Researcher: A strand glutamine offers a binder both its side chain and its backbone at this site, on an ADF-H domain-containing protein from an unclassified Amoebophrya. Our binder is a nanobody, numbered sequentially.

Target: MSMSGVVLGDGCKELFTQMQLKHNLRYLTFEIKDKKTIVPVAQADKSKTYADFLGILPAGKPLYCLVDVPFTAKTGAETSKMVFVFWCPDDCGVKEKMLYASSKDVLRKTFTGIQCEVQANDKGDLVEADIIKKLM

Starting nanobody: QVQLQESGGGLVQPGGSLRLSCAASGSISSLFYMGWYRQDPGKGRELVALIFRLGSTTYAGSVKGRFTISRDNAKNTVYLEMSSLKPEDTAVYYCNAVKLGPVPGPEDFWGQGTQVTVSS

Predicted complex (target, then binder):
Amino acid sequence: MSMSGVVLGDGCKELFTQMQLKHNLRYLTFEIKDKKTIVPVAQADKSKTYADFLGILPAGKPLYCLVDVPFTAKTGAETSKMVFVFWCPDDCGVKEKMLYASSKDVLRKTFTGIQCEVQANDKGDLVEADIIKKLM
Amino acid sequence: QVQLQESGGGLVQPGGSLRLSCAASGSISSLFYMGWYRQDPGKGRELVALIFRLGSTTYAGSVKGRFTISRDNAKNTVYLEMSSLKPEDTAVYYCNAVKLGPVPGPEDFWGQGTQVTVSS
Repeated sequence: MSMSGVVLGDGCKELFTQMQLKHNLRYLTFEIKDKKTIVPVAQADKSKTYADFLGILPAGKPLYCLVDVPFTAKTGAETSKMVFVFWCPDDCGVKEKMLYASSKDVLRKTFTGIQCEVQANDKGDLVEADIIKKLM
Repeated sequence: QVQLQESGGGLVQPGGSLRLSCAASGSISSLFYMGWYRQDPGKGRELVALIFRLGSTTYAGSVKGRFTISRDNAKNTVYLEMSSLKPEDTAVYYCNAVKLGPVPGPEDFWGQGTQVTVSS
């Protein structure tokens, strides 16, 4: 349970575990339902791209996201890393922003092994090249 | 989009057993979970059991130890094995599936229901 009283809903941990272990998904997203429960709301396999991920981000609403970002490592190896994105556009209502911000720790405690975390207020905060720089 | 077809309902004596089946078809590649709900006339649907894509399960307290949910992924079919049936288990049983696609917005799908009656 978080400071806000929000809890992680059924199935969230299972989806995360599969994404982390099987590398089966491009992205996985969650929202807070009824101000009480974090639930998954979208999943996509790797036929979808980073650009497709950006395309599903809602205007005026927050979203918790996990996205697999492929890149070429400094060694020249092709690799990928999972990035946690807290999508929180500037035109969200203040109460909703606060609810999501205060509830994020529920996900952090469960979603272990995430190497990169980004809060984004618009899509300019999520330019793929800039994200890749953070992963290298 | 997702079509659900239940079967296996019927009349059974107390202490008896039944197996419900629910076959899913259509746009099923993004199903998140399937499961069973039941409903008495004039009441809302009550959760019975869920099975998630990865095989984890959830049961209502009233059926734990008596009912088992399972899935055959090759057939896209979910089963509810019901044993030690009681008159209180009498209800219409509905198959439920939740689809989780690439755009935010989970969708619920429901079968037509199958009657289970437990009586002497």

Modeller: That glutamine is the target's Q43. The nanobody's CDR3 lies along target P40 to Q43, while CDR2 meets D10, G11 and the helix bearing E14. Every structure and outcome here comes from computation, with nothing measured at the bench.

Researcher: Each trial alters the template, the best nanobody so far. What about F52H+L100F? F52 in CDR2 rests on target D10 and G11; L100 in CDR3 covers P40, V41 and Q43.

Modeller: Predicted binding is greatly reduced, with no reliable pose. A polar ring at 52 or extra bulk at 100 could be responsible.

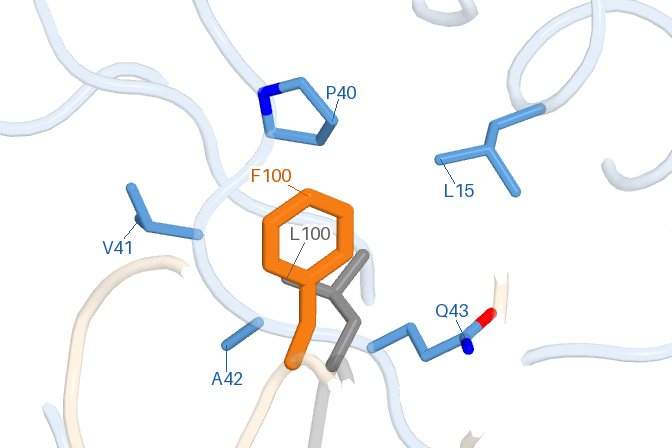
L100F overlaid on the template pose near target P40, V41 and Q43, with the old side chain gray, the new orange and target residues blue. These views use one predicted model apiece and draw its polar contacts as dashes; the text counts only contacts that most of the models share.

Researcher: And S30D+P102V? S30 in CDR1 grazes target Q43. P102 in CDR3 touches K48, and its backbone hydrogen-bonds to Y27.

Modeller: The pair is predicted to impair binding. V102 keeps the Y27 bond and touches A44, but D30 finds no steady partner, and L100 loses a backbone bond to Q43. The loop may sit less well.

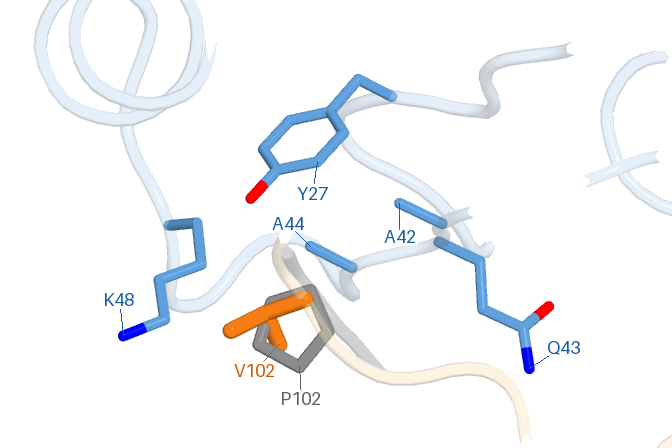
P102V beside target Y27, A44 and K48.

Researcher: F52G+P104G? Besides F52's contacts, that involves P104, which nestles against target V41, A42 and I56.

Modeller: This is predicted to bind much worse, and its placement is uncertain. Two glycines probably remove too much nonpolar surface and stiffness.

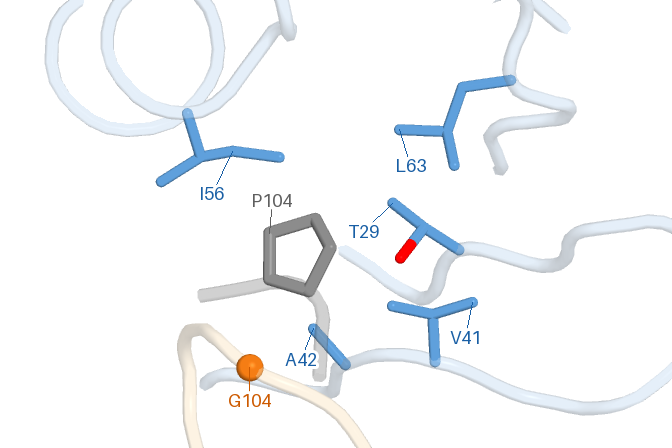
P104G near target V41, A42 and I56.

Researcher: P102Q+P104N replaces the prolines facing target Y27 and V41.

Modeller: It is expected to reduce affinity sharply, leaving no dependable pose. CDR3 may loosen, and asparagine seems ill suited to a hydrophobic patch.

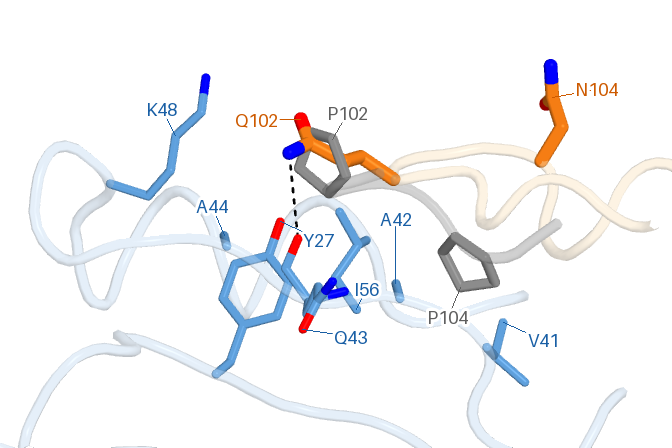
P102Q+P104N with target Y27, V41, K48 and I56.

Researcher: What of S30D+L100F, both at residues bordering target Q43?

Modeller: Predicted binding is heavily reduced, without a trustworthy pose. Phenylalanine may crowd the strand, but both changes have appeared only in pairs, so neither can be singled out.

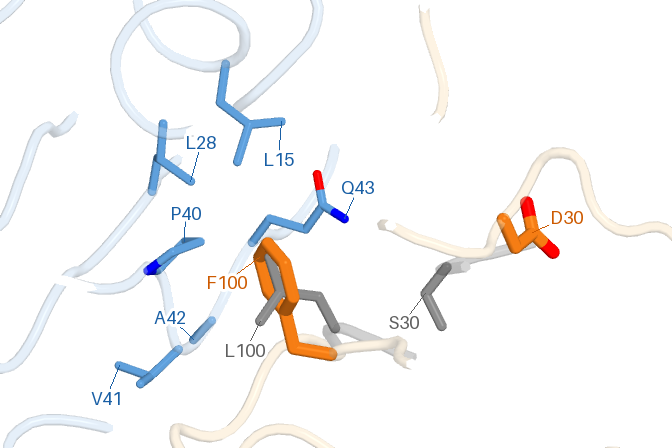
S30D+L100F around target L15, P40 and Q43.

Researcher: F52Y+V103G? F52 lies over target D10 and G11, while V103 only brushes V41, A42 and I56.

Modeller: It is predicted to bind worse, with an unresolved pose. The hydroxyl might lack room, or glycine might slacken CDR3.

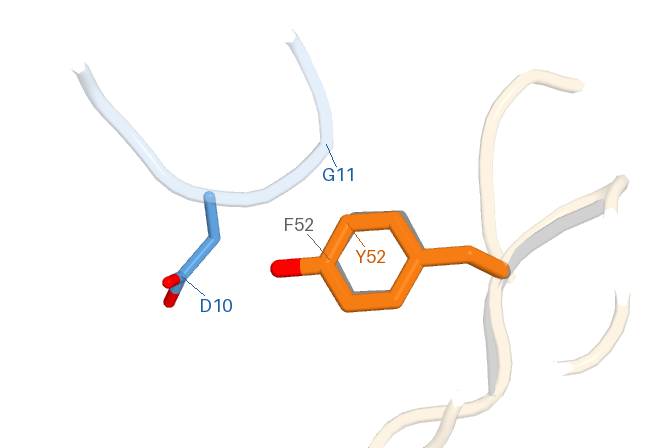
F52Y overlaid on the template pose by target D10 and G11.

Researcher: F52G+L100K alters the contacts with target G11 and P40 together.

Modeller: That is predicted to impair binding severely, and no clear pose emerges. Losing a ring and putting charge on a largely nonpolar surface are both plausible costs.

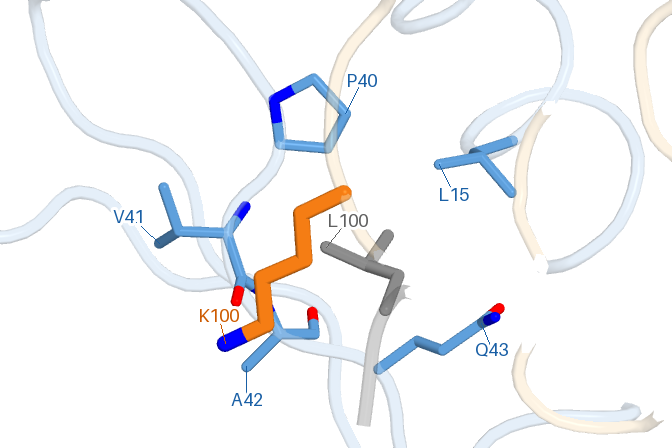
L100K overlaid on the template pose near target P40, V41 and Q43.

Researcher: R53L+P102H? R53 in CDR2 has no steady partner, and P102 meets target Y27 and K48.

Modeller: It is expected to reduce affinity greatly. With no credible pose, contacts cannot say which change matters.

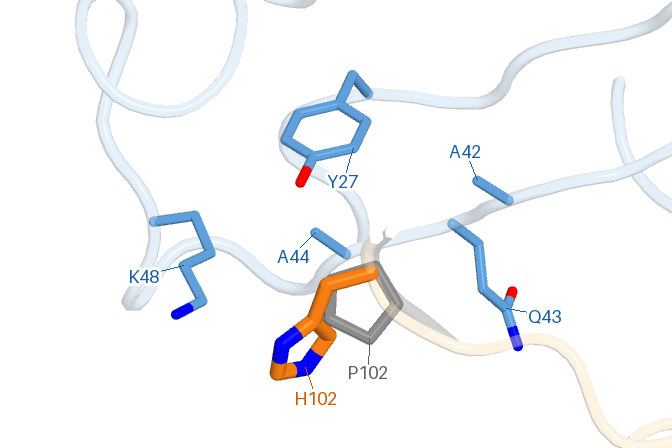
P102H near target Y27, A44 and K48.

Researcher: G101L alone? That glycine hydrogen-bonds to target Q43, backbone to backbone.

Modeller: Predicted binding is greatly reduced, and the nanobody has no convincing placement. Close backbone pairing likely needs glycine's small size or its unusual backbone angles.

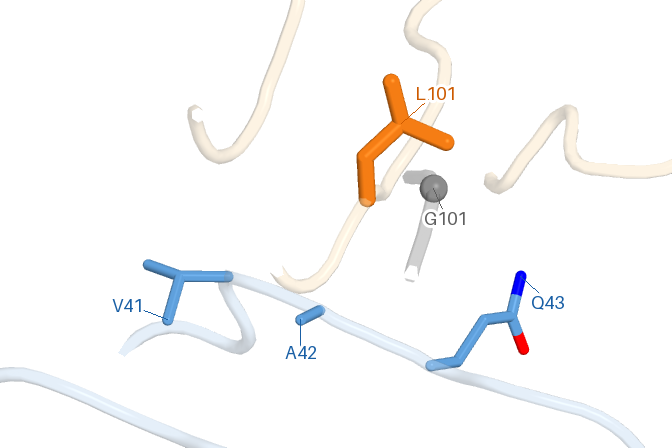
G101L overlaid on the template pose beside target V41, A42 and Q43.

Researcher: D108E lengthens a CDR3 residue with no steady target contact.

Modeller: Predicted binding is improved, and this becomes the template. E108 has no steady partner either, and L100's backbone bond to Q43 disappears, so the contacts leave the gain unexplained.

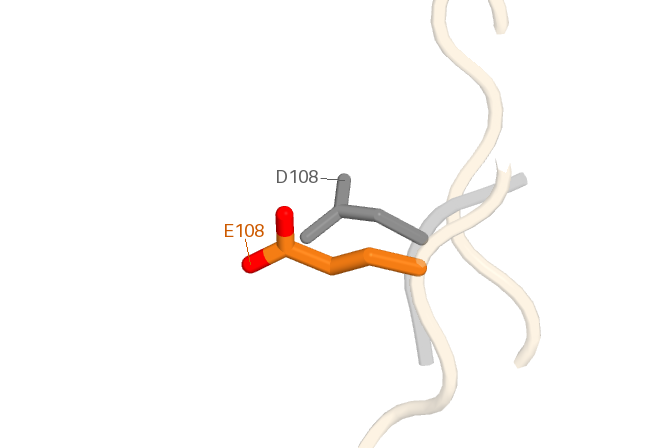
D108E, with no target residue close enough to draw.

Researcher: P106A? That CDR3 proline leans on target V41.

Modeller: It is predicted to bind worse. Alanine loses that contact, and CDR2 lets go of G11, Q18 and a bond to E14, though S56 gains one to D10. The proline may help steady this template's pose.

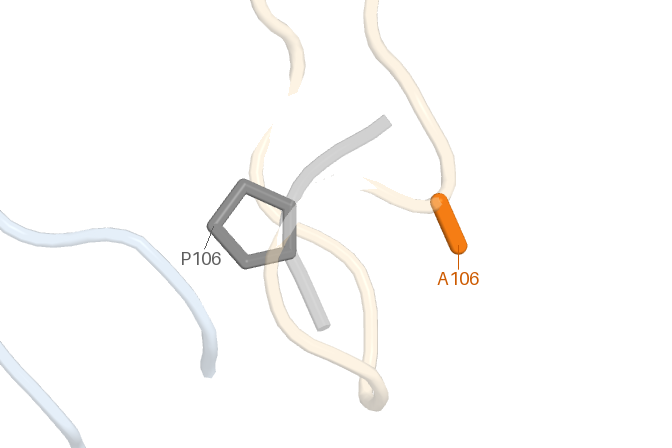
P106A, with the old binder overlaid on the new pose and no target residue near enough to draw.

Researcher: And F32T+P106A? F32 in CDR1 covers target G11, L15 and P40, and P106 touches V41.

Modeller: Together they are expected to enhance affinity, and both enter the template. T32 retains only L15 and A106 has no steady contact, but binder Y33 reaches P40 and framework Y37 bonds to target K33. Bonds from T58 to D10 and G105 to V41 are lost. Since P106A alone is unfavorable, F32T probably drives the gain, perhaps by making room for its neighbors.

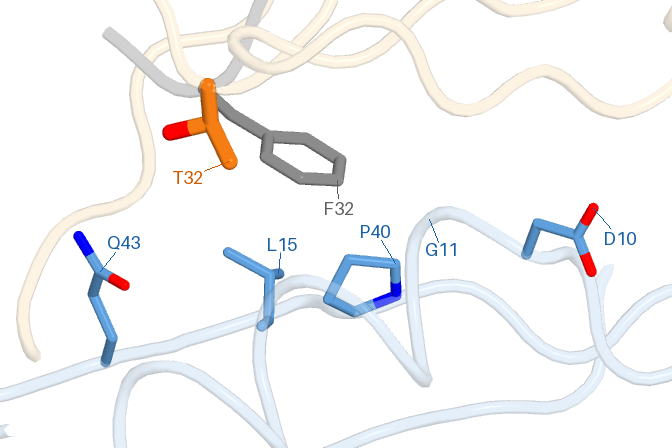
F32T near target G11, L15 and P40.

Researcher: R53Q? In this template, the arginine just skims target E14.

Modeller: Predicted binding is greatly improved, so it is carried forward. Q53 merely grazes Q43, but Y33 leaves P40 to lie on G11 and L15 and hydrogen-bond to D10's backbone, while Y37 releases K33. The benefit seems indirect: removing a long, charged side chain may let the nanobody settle differently.

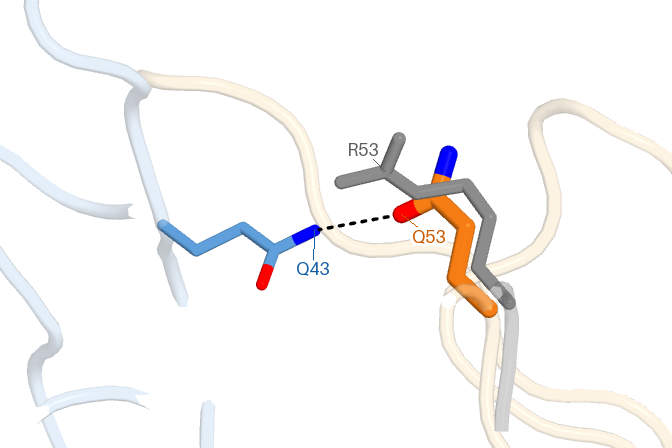
R53Q beside target Q43, with the old binder overlaid on the new pose.

Researcher: P102E? The proline's contact is now just its backbone bond to target Y27.

Modeller: Predicted binding is essentially unchanged, and the template stays. Glutamate keeps that bond, touches A44 and forms a salt bridge with K48. Shedding water and losing proline's rigidity may offset these additions.

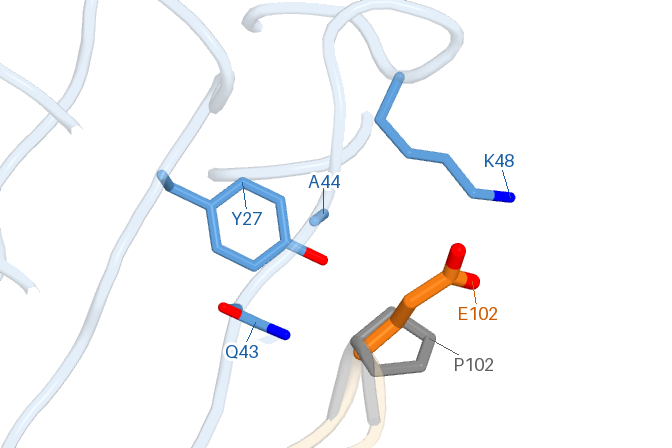
P102E with target Y27, A44 and K48.

Researcher: L100T? The leucine now spans target P40, V41, A42 and Q43.

Modeller: This is predicted to impair binding severely. Threonine hardly reaches A42 and Q43, the pose shifts, and Y33, Y37 and P104 each lose a contact. Leucine's nonpolar reach appears to anchor the wider interface.

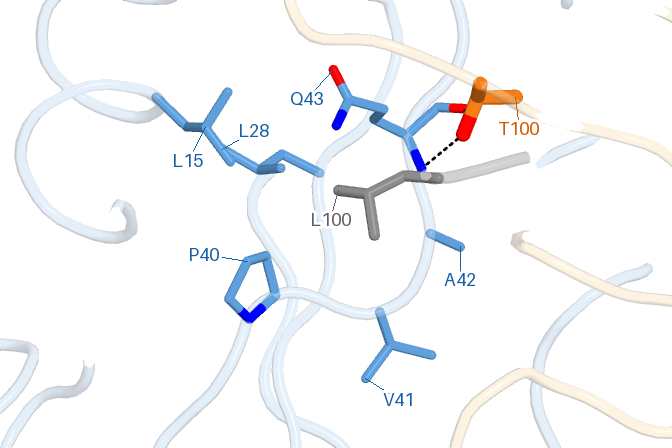
L100T along target P40, V41, A42 and Q43.

Researcher: L54H+P102F? L54 in CDR2 touches target N24, and P102 bonds to Y27.

Modeller: It is predicted to bind far worse, with no reliable pose. Either ring might fit poorly; neither is tested alone.

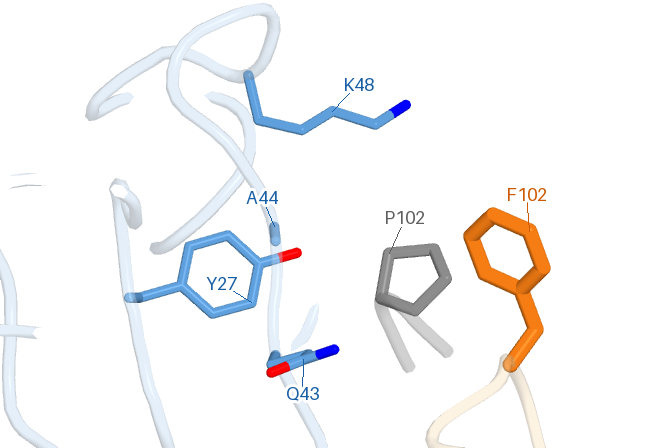
P102F overlaid on the template pose near target Y27, A44 and K48.

Researcher: S56P? This CDR2 serine hydrogen-bonds to target E14.

Modeller: The change is expected to reduce affinity. Proline rests on D10 and G11 instead, while Y33, Y37 and T58 lose contacts. It cannot donate a hydrogen bond and may also distort the loop.

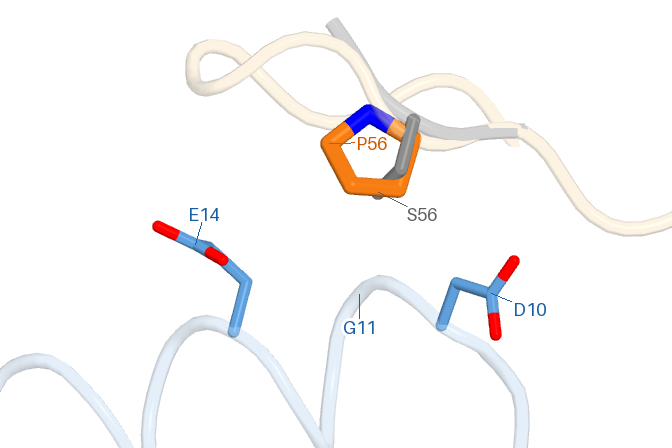
S56P near target D10, G11 and E14, with the old binder overlaid on the new pose.

Researcher: Which design comes out best overall?

Modeller: The one carrying F32T+R53Q+P106A+D108E, predicted to bind far better than the start, with a confidently modelled interface. In it, T32 hydrogen-bonds to target Q43, E108 forms a salt bridge with K33, and G105 again pairs with V41.

Its sequence: QVQLQESGGGLVQPGGSLRLSCAASGSISSLTYMGWYRQDPGKGRELVALIFQLGSTTYAGSVKGRFTISRDNAKNTVYLEMSSLKPEDTAVYYCNAVKLGPVPGAEEFWGQGTQVTVSS

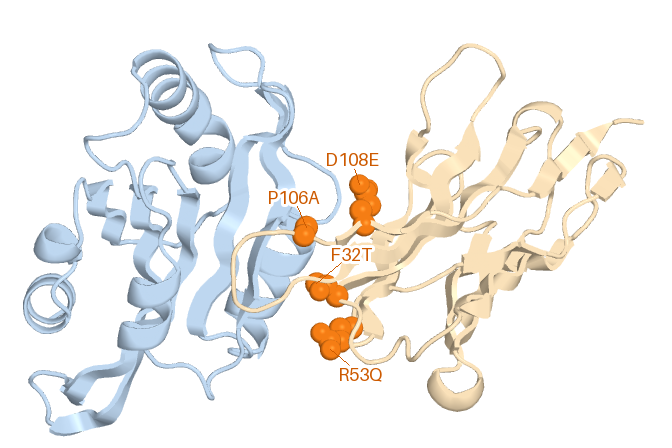
The whole final complex, target pale blue and binder pale orange, with side chains that differ from the start as orange spheres.

Researcher: So what does this target want from a binder?

Modeller: The predictions favor a CDR3 that follows the P40 to Q43 strand, with leucine at 100 for cover and glycines at 101 and 105 for backbone pairing. P104 fills the hydrophobic patch of target V41, A42, I56 and L63. Around target D10 to L15, they favor aromatic Y33 and F52, with hydrogen bonds from Y33 and Y37 to D10 and from S56 to E14. The evidence on F52 and P104 comes only from paired changes.

They also favor glutamine over arginine at 53, glutamate at 108, and threonine at 32 alongside A106. Position 102 accepts proline or glutamate. They argue against a short polar residue at 100, bulk at 101, proline at 56, and removing P106 while F32 remains.